Scientist: What stands out at this site is a leucine near the start of a target helix, greasy and exposed, with a lysine right beside it. The target is an N-terminal phage integrase SAM-like domain-containing protein from Bacillota, and the binder is a nanobody. Both are numbered sequentially along the chain.

Target sequence: MTFADFIQLYMKDFEERVKPSTKANKVHPIELKIILFFGKKVLEGIKPTDVHKWQNELKNYRNKNSEGYSETYLRSINNQLTAIFNYAVKYYGLKENPCHKAGTSL
Starting nanobody: QVQLQESGGGLVQAGGSLRLSCAASGRTDDLFAVGWFRQAPGKEREFVAAVVLIVGFTYYADSVKGRFTISRDNAKNTVFLQMNSLKPEDTAVYYCAGNLNSPRVLDPEEYDYWGKGTQVTVSS

Predicted starting complex, target first:
């Protein structure tokens, strides 16, 4: 199964906790940033190097004003990815969480 | 290289329903999300609804929640907007838009492809 398939199961198990906001706003949903990078990857094939590459891309991002993401935001999105993979390990038979061996550049 | 074409607009009385269609062609596998936006005369374009294609997550503006439903067909080449309980304030040109790679699905500036629009007019 792909990460996108898994995230649908994850979201169903947490019925309303992380449902995309029904409120119109311009803030990035953390889940959609994760889905953009990992969505088409096979869940069991995601390696620590994929997580490390993702972390570096987030850390190096700059907008038009040369502003990057805050440390608090980067920590929050990394924690969400870690929690998603911990859930996969606990309930869906994933052998190990790739976030644990990625190191952290965030 | 995605082309979007809206259809299904028209004139309807308040309380009525319309179903808009957005046909996508070209390199549609590259789309992350499809959104509906609307613009009334003298107003800025506003978000209506979106679907993230790979996961099926849907988003709605508060003004349409519970009345409008975004959906797609099994081929993923057509996105629909079912508009129920229509009000005169829903009168606008409705645009279908395609988002290649942005998580900001409510933000019209993050959409790369736009249809020409279809007029929806709700009379009292």
């Amino acid at each position: 199964m792909t990460f996108a398939d898994f995230i649908q199961l994850y979201m169903k198990d947490f019925e309303e906790r992380v449902k995309p906001s029904t409120k119109a706003n311009k803030v990035h949903p953390i889940e959609l940033k994760i889905i953009l990078f990992f969505g088409k990857k096979v869940l069991e094939g995601i390696k620590p190097t994929d997580v490390h590459k993702w972390q570096n891309e987030l850390k190096n991002y700059r907008n038009k004003n040369s502003e990057g993401y805050s440390e608090t935001y980067l920590r929050s999105i990394n924690n969400q990815l870690t929690a998603i993979f911990n859930y996969a390990v606990k309930y869906y038979g994933l052998k190990e969480n790739p976030c644990h061996k990625a190191g952290t550049s965030l | 290289q995605v082309q979007l074409q809206e259809s299904g607009g028209g004139l309807v009385q308040a309380g009525g329903s319309l179903r808009l269609s957005c046909a996508a062609s070209g390199r549609t596998d590259d789309l992350f999300a499809v959104g509906w936006f609307r613009q009334a005369p003298g107003k800025e374009r506003e978000f209506v609804a979106a679907v993230v294609l790979i996961v099926g997550f849907t988003y709605y503006a508060d003004s349409v929640k519970g009345r409008f439903t975004i959906s797609r067909d099994n081929a993923k080449n057509t996105v629909f907007l079912q508009m129920n309980s229509l009000k005169p304030e829903d009168t606008a040109v409705y645009y279908c838009a395609g988002n290649l790679n942005s998580p900001r699905v409510l933000d019209p500036e993050e959409y790369d492809y736009w249809g020409k629009g279809t007029q929806v007019t709700v009379s009292s």

Colleague: That leucine is target Leu32, and the lysine is Lys33. In the starting model, binder Phe32, Val52, Tyr59, Pro103 and Val105 all touch target Leu32. CDR2 also reaches Ala4, Gln8, Met11 and Ile35 on neighbouring helices. Keep in mind that the structures and the binding changes alike are computed, not observed.

Scientist: Start with Ile54Arg. Ile54, in CDR2, rests against target Ala4, Gly39 and Lys40. Any binding benefit from the substitution?

Colleague: None. It's a predicted liability, and a large one, so the starting design remains the incumbent. The model finds no reliable placement for Arg54. Probably a positive charge suits neither the greasy contact nor nearby Lys40.

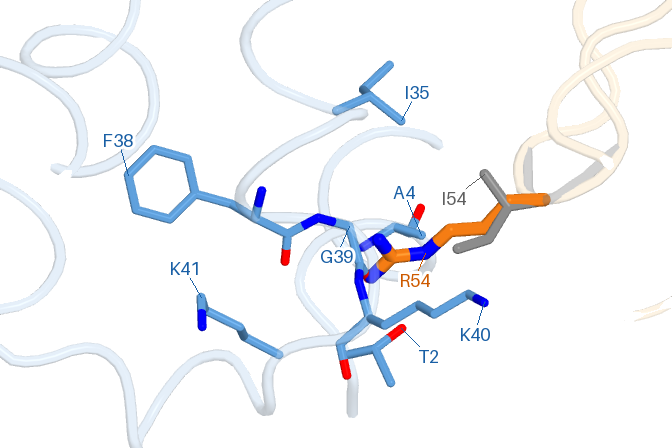
Ile54Arg laid onto the earlier pose, with the old side chain gray, the new one orange and target residues, including Ala4, Gly39 and Lys40, blue. In every panel, a dashed line is a polar contact in that particular model; only those that persist from model to model count as bonds in the text.

Scientist: Now CDR3, with Pro103Met/Arg104Leu. Pro103 touches target Leu32 and Lys33, while Arg104 has no steady contact. What's the binding outcome?

Colleague: A large reduction, as predicted, and the incumbent stays. Neither new residue is placed confidently. Two greasy side chains beside Lys33 offer its charge nothing, which may contribute, but the pair can't be separated.

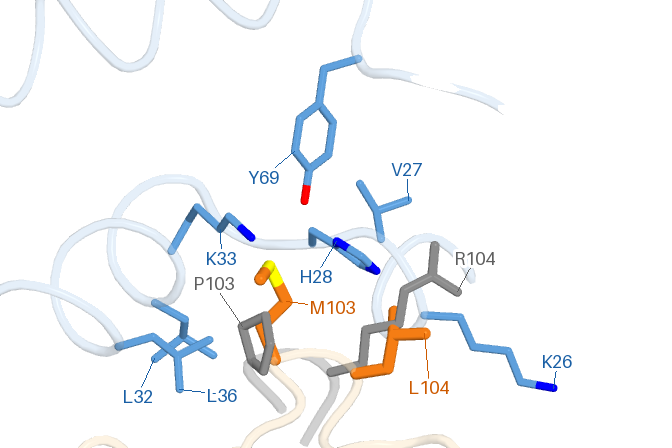
Pro103Met/Arg104Leu in close-up, with target Leu32, Lys33, Leu36 and Tyr69 among the residues drawn.

Scientist: What about Phe32Ala, in CDR1? Phe32 covers target Leu32, Ile35 and Leu36. Can the substitution be regarded as beneficial for engagement of the target?

Colleague: No, it is predicted to be strongly detrimental, and the incumbent holds. The model loses confidence in the pose. Alanine is likely too small to fill the space the aromatic ring occupies against those three residues.

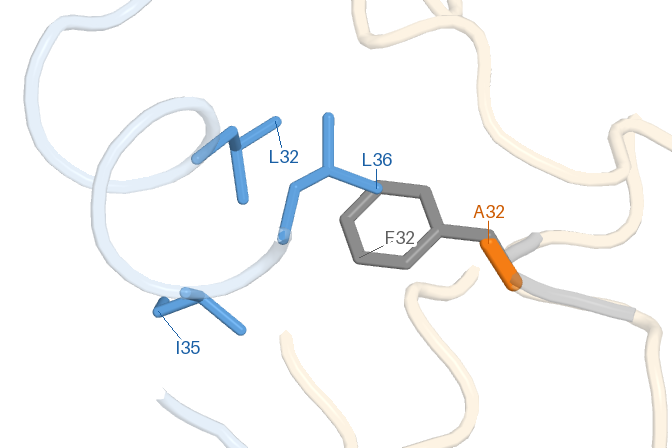
Phe32Ala laid onto the earlier pose, with target Leu32, Ile35 and Leu36 drawn.

Scientist: Back to CDR2 for Val55Tyr. Val55 sits on target Ala4, Gln8 and Ile35. Is binding diminished in this mutant?

Colleague: Yes, greatly diminished by the prediction, so nothing is carried forward. Tyr55 has no trustworthy pose. The likely reason is size: tyrosine is much bulkier than valine, and this spot seems to be a close fit.

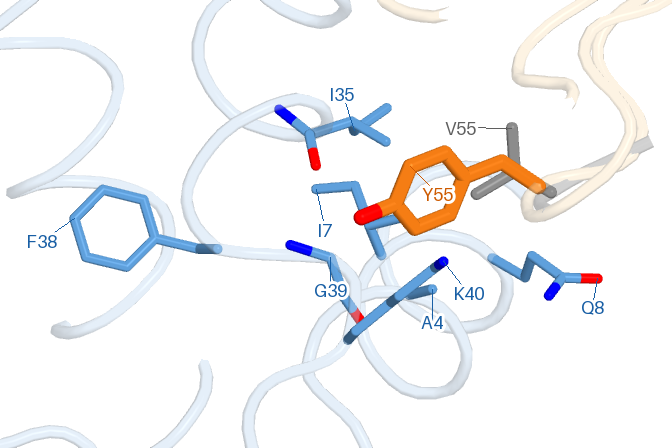
Val55Tyr laid onto the earlier pose, with target Ala4, Gln8, Ile35 and Lys40 among the residues drawn.

Scientist: Next is Asp29Tyr in CDR1, where Asp29 only grazes target Lys40. How does the mutant compare with the incumbent?

Colleague: It is predicted to bind better, so it becomes the incumbent. Tyr29 still only grazes Lys40, so its own contacts don't explain the gain. Elsewhere, the backbone of Ile54 now hydrogen-bonds to target Gln8, Val55 reaches Ile7, and Phe57 trades Ile35 for Ile30.

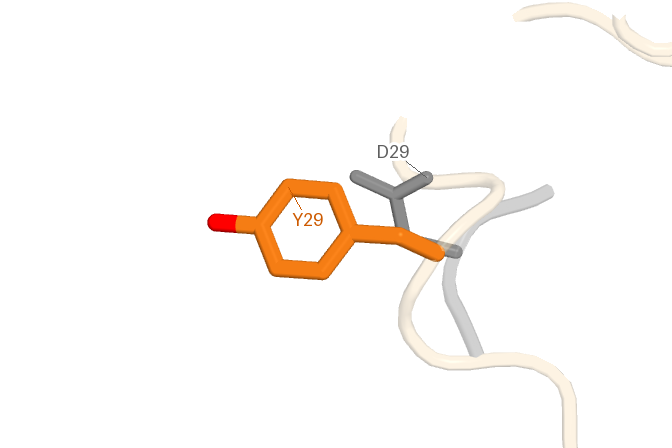
Asp29Tyr in close-up, with no target residue near enough to be drawn.

Scientist: Onto that, Phe32Met/Ile54Phe/Tyr59Gln. Phe32 keeps its three contacts, Ile54 now meets target Ala4, Ile35 and Gly39, and Tyr59 lies on His28 and Leu32. Any benefit?

Colleague: None. It's a large predicted liability, and the incumbent with Tyr29 stands. None of the three new residues is placed with confidence. Swapping aromatic for flexible or polar side chains at 32 and 59 may hurt, but no single substitution can be blamed.

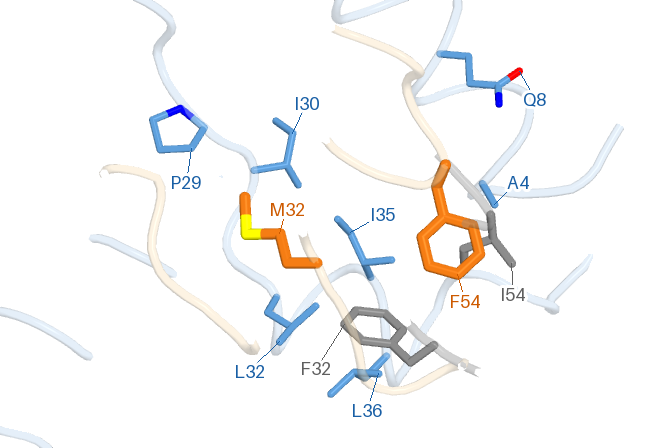
Phe32Met and Ile54Phe in close-up, with target Ala4, Gln8, Leu32, Ile35 and Leu36 among the residues drawn.

Scientist: A gentler one in CDR3: Asn101Ser. Asn101 has only a marginal contact with target Leu36. What's the binding outcome?

Colleague: A reduction is predicted, a plain one, and the incumbent is kept. Ser101 makes the same marginal contact with Leu36, so the contacts don't account for the loss.

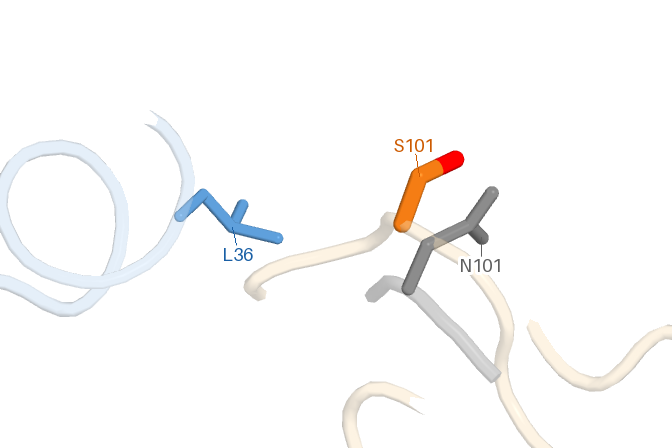
Asn101Ser in close-up, with target Leu36 drawn.

Scientist: Then Phe57Trp/Pro103Asp/Val105Leu. Phe57, in CDR2, touches target Ile7, Met11 and Ile30; Pro103 touches Leu32, Lys33 and Leu36; Val105 touches Leu32. Is the combination beneficial for engagement?

Colleague: Yes, it is predicted to be beneficial, and this mutant is the new incumbent. Trp57 meets Met11, His28, Glu31, Leu32 and Ile35. Asp103 forms a salt bridge with Lys33 and still touches Leu32, as does Leu105. A larger aromatic and an acid facing a lysine both make sense, but the three came together, so the credit is shared.

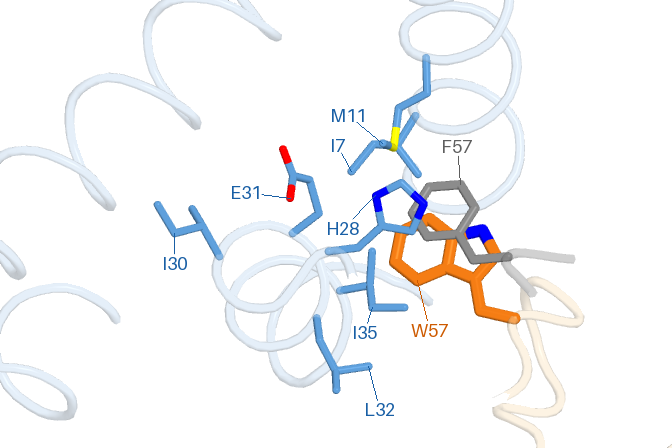
Phe57Trp in close-up, with target Met11, His28, Glu31, Leu32 and Ile35 among the residues drawn.

Scientist: Does Leu106Thr, in CDR3, diminish binding? Leu106 has no steady contact with the target.

Colleague: No, binding is predicted to be undiminished, about the same, and the incumbent stays. Thr106 makes no steady contact either, which fits. The Tyr59 side chain does lose a hydrogen bond to the backbone of target Val27, apparently at little cost.

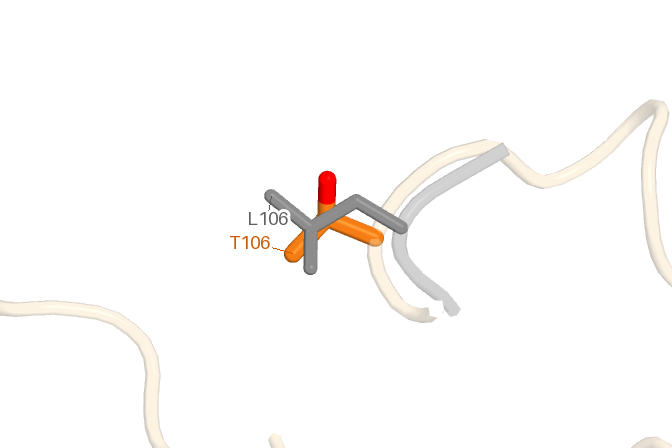
Leu106Thr in close-up, with no target residue near enough to be drawn.

Scientist: Now Trp57Phe/Arg104Ser. Trp57 has the five contacts you listed. Arg104 hydrogen-bonds to target Tyr61 and Tyr69 and lies against Tyr61, though its charge is close to that of Lys33. How does the mutant compare with the incumbent?

Colleague: It is predicted to bind far worse, so both substitutions are dropped. Phe57 keeps only Ile35, and Ser104 has no steady contact. Both new side chains are smaller and reach less, but the prediction doesn't say which loss matters more.

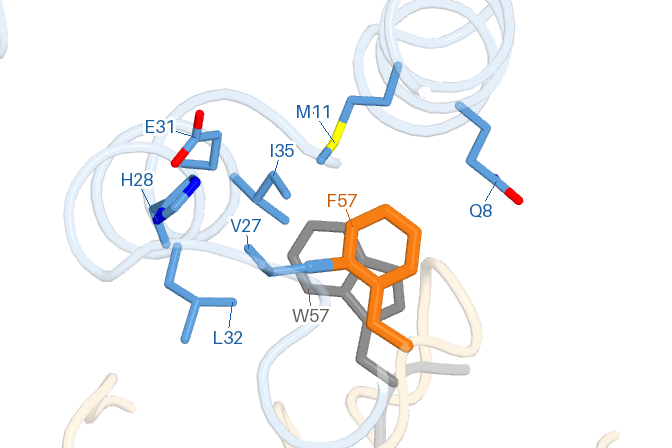
Trp57Phe in close-up, with target Met11, His28, Glu31, Leu32 and Ile35 among the residues drawn.

Scientist: Phe32Gln/Ser102Glu/Glu109Ile, then. Phe32 still covers Leu32, Ile35 and Leu36, Ser102 skims Leu36, and Glu109 has a salt bridge with target Lys64. Any benefit?

Colleague: None. It's a predicted liability, again large, and the incumbent is unchanged. No new side chain has a reliable pose. Polar glutamine is a poor match for a greasy patch, and isoleucine cannot pair with Lys64, but the shares can't be divided.

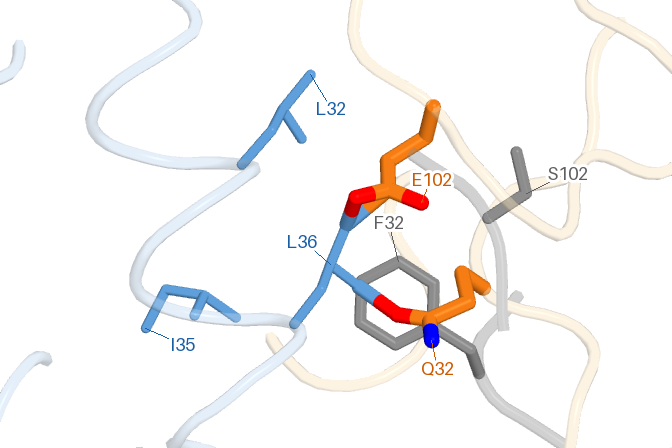
Phe32Gln and Ser102Glu in close-up, with target Leu32, Ile35 and Leu36 drawn.

Scientist: Perhaps a bigger aromatic: Phe32Trp/Tyr59Lys. Tyr59 touches target Val27 and hydrogen-bonds to its backbone. What's the outcome?

Colleague: A large reduction, according to the prediction, so the incumbent remains. Trp32 keeps only Leu36, and Lys59 has no steady contact. Trp57 gains Ile7 and Ile30 but gives up Met11 and His28. Tryptophan may be too big for the phenylalanine's place, though Lys59 clouds that reading.

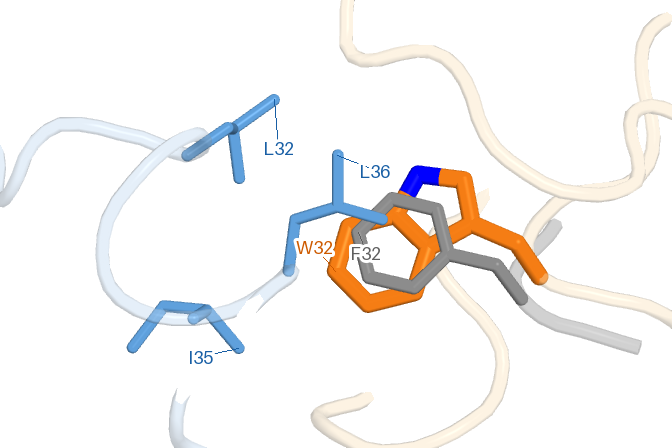
Phe32Trp in close-up, with target Leu32, Ile35 and Leu36 drawn.

Scientist: Milder changes: Val55Thr/Arg104Lys. Val55 touches Ala4, Gln8 and Ile35, and Arg104 has its two tyrosines. Can the pair be regarded as beneficial?

Colleague: No, it is predicted to be inconsequential, and the incumbent is retained. Thr55 keeps Gln8 and Ile35, while Lys104 keeps the hydrogen bond to Tyr69. Threonine is close to valine in size and lysine preserves the positive charge, which probably explains the tolerance.

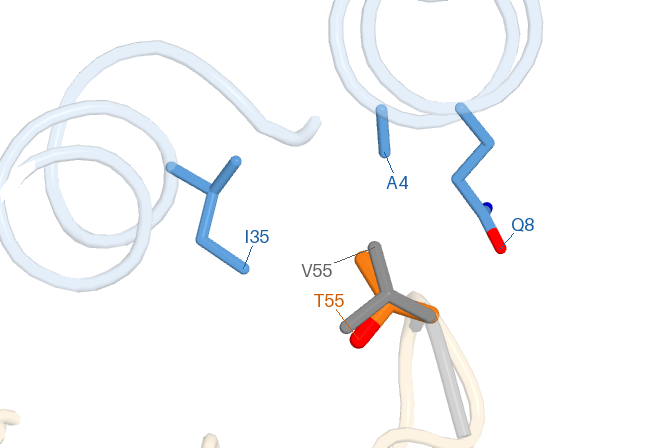
Val55Thr in close-up, with target Ala4, Gln8 and Ile35 drawn.

Scientist: Asp103Glu keeps the acid that pairs with Lys33 and touches Leu32. Is binding diminished?

Colleague: Yes, it is predicted to be diminished, plainly rather than drastically, and Asp103 stays. Glu103 retains the salt bridge, yet Phe32 and Val55 both lose Ile35. So charge alone isn't enough; the longer side chain perhaps fits less well.

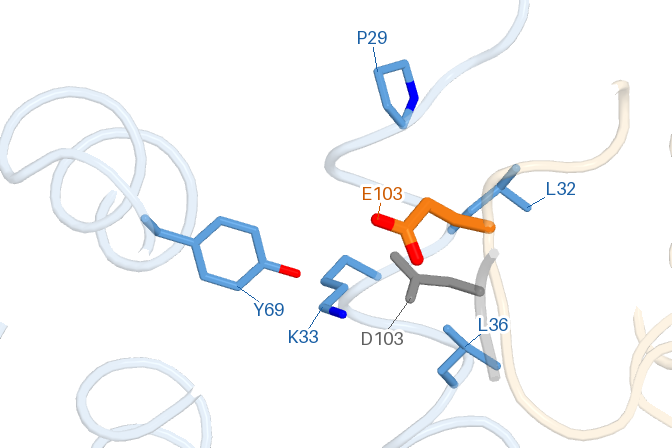
Asp103Glu in close-up, with target Leu32, Lys33, Leu36 and Tyr69 among the residues drawn.

Scientist: Consider Asn99Ile/Tyr59Thr. Asn99, in CDR3, has no steady contact, and Tyr59 has Val27 and its backbone hydrogen bond. How does the mutant compare with the incumbent?

Colleague: It is predicted to bind better, and it takes over as the incumbent. Thr59 still touches Val27 without the hydrogen bond, and Ile99 has no steady contact. Trp57 now also meets Asn25, Lys26 and Val27. Smaller Thr59 may leave it room, but the two substitutions were not separated.

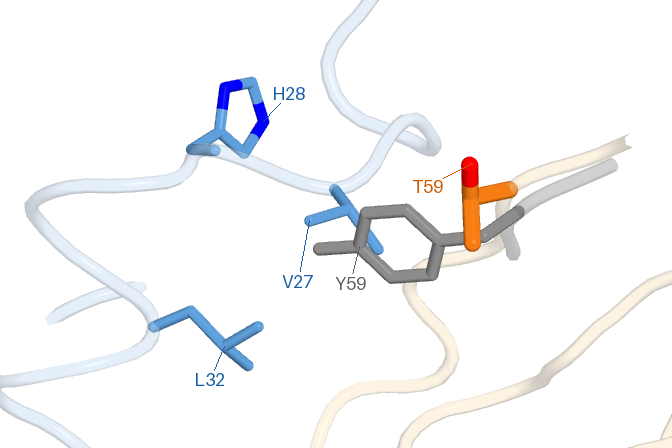
Tyr59Thr in close-up, with target Val27, His28 and Leu32 drawn.

Scientist: Back to CDR1 with Leu31Ile/Phe32Gln. Leu31 just skims Lys40, and Phe32 has its usual three partners. Any benefit?

Colleague: None. It's a large predicted liability, and the incumbent stays. Gln32 does hydrogen-bond to the backbone of Leu36 and touches that residue, but it loses Leu32 and Ile35. One polar bond seems a poor trade for the greasy cover, though Ile31 changed too.

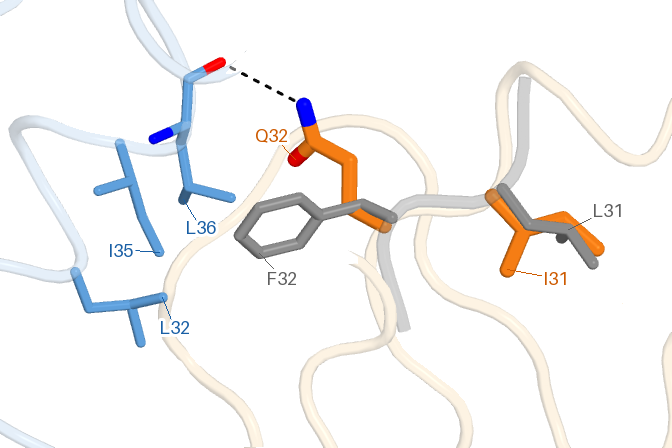
Leu31Ile/Phe32Gln in close-up, with target Leu32, Ile35 and Leu36 drawn.

Scientist: And Gly56Ser in CDR2, where Gly56 lies at the margin of target Asn25? What's the binding outcome?

Colleague: No meaningful shift is predicted, so the incumbent is kept. Ser56 has the same slight contact. Trp57 loses Met11, apparently without much consequence. A small residue replacing a small one at the edge probably changes little.

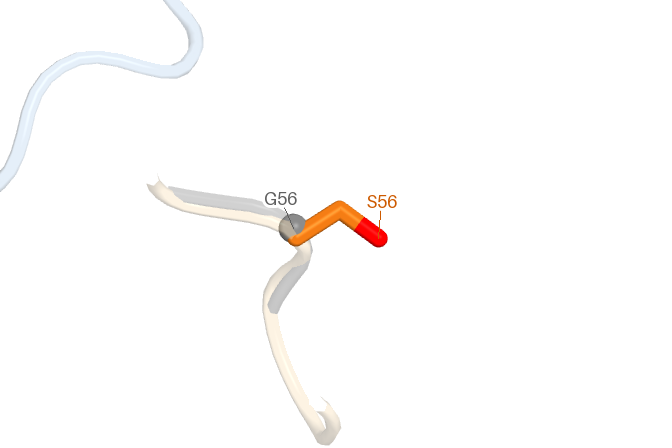
Gly56Ser in close-up, with no target residue near enough to be drawn.

Scientist: Trp57Tyr/Arg104Trp puts a different aromatic at 57. Trp57 now touches Met11, Asn25, Lys26, Val27, His28, Glu31 and Ile35, and Arg104 holds Tyr61. Is the pair beneficial?

Colleague: No, it is predicted to be strongly detrimental, and the incumbent survives. Tyr57 touches only Asn25, Val27 and Leu32, and Trp104 merely skims Lys33, Tyr61 and Tyr69. Phe32 also loses Leu32. Tyrosine's smaller ring covers less and Trp104 lacks arginine's charge, but the two effects are entangled.

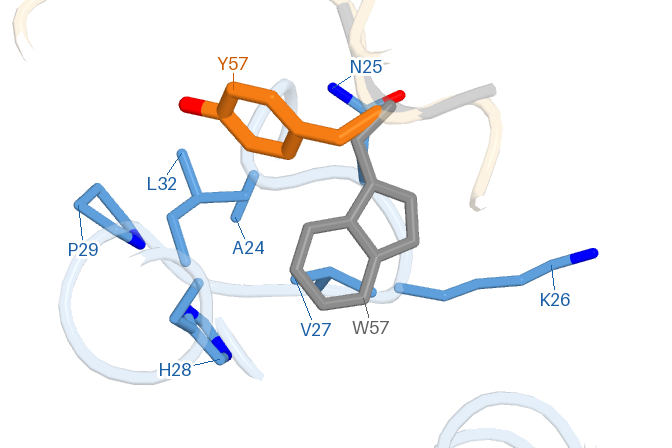
Trp57Tyr in close-up, with target Asn25, Lys26, Val27, His28 and Leu32 among the residues drawn.

Scientist: So which design is best overall?

Colleague: The incumbent from Asn99Ile/Tyr59Thr, which also carries Tyr29, Trp57, Asp103 and Leu105. It is predicted to bind far better than the start, with a confident modelled interface.

Final design: QVQLQESGGGLVQAGGSLRLSCAASGRTYDLFAVGWFRQAPGKEREFVAAVVLIVGWTTYADSVKGRFTISRDNAKNTVFLQMNSLKPEDTAVYYCAGILNSDRLLDPEEYDYWGKGTQVTVSS

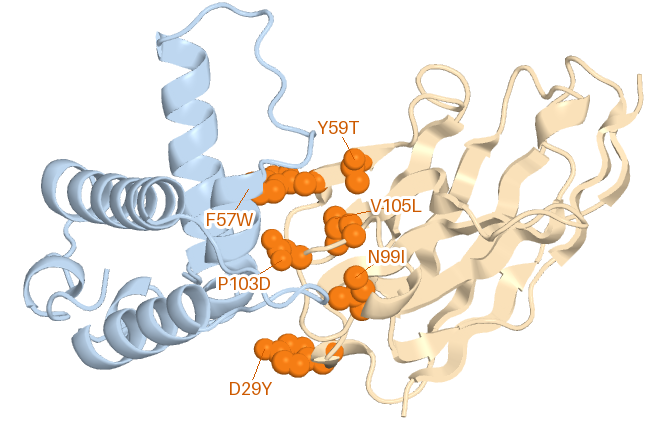
The whole final complex, with the target pale blue, the binder pale orange and the side chains that differ from the start shown as orange spheres.

Scientist: What does this target want from a binder, then?

Colleague: The predictions favor a greasy core with charge at its edge. Binder position 32 wants phenylalanine, over target Leu32, Ile35 and Leu36. Alanine fails there on its own, and methionine, glutamine and tryptophan fail in combinations. Position 54 favors a greasy, mid-sized residue such as isoleucine: arginine is harmful alone, and phenylalanine sits in a losing combination. Position 55 wants something compact, since valine works, threonine appears tolerated and tyrosine does not.

Scientist: And the rest of CDR2 and CDR3?

Colleague: Position 57 favors tryptophan, spread over the Asn25 to His28 loop and the helices beside it, though every test of it came with other changes. Position 59 accepts threonine beside Val27, while glutamine and lysine appear only in losing combinations. At 103, aspartate facing Lys33 is favored over glutamate. At 104, keep a positive charge near Tyr61 and Tyr69; leucine, serine and tryptophan all appear in poor mutants, never alone. Leucine at 105 and valine at 52 both touch Leu32, but neither has been tested by itself. Tyrosine at 29 helps for reasons the contacts leave open. Above all, avoid polar or undersized residues over the leucine patch, bulk at 55, and positive charge at 54.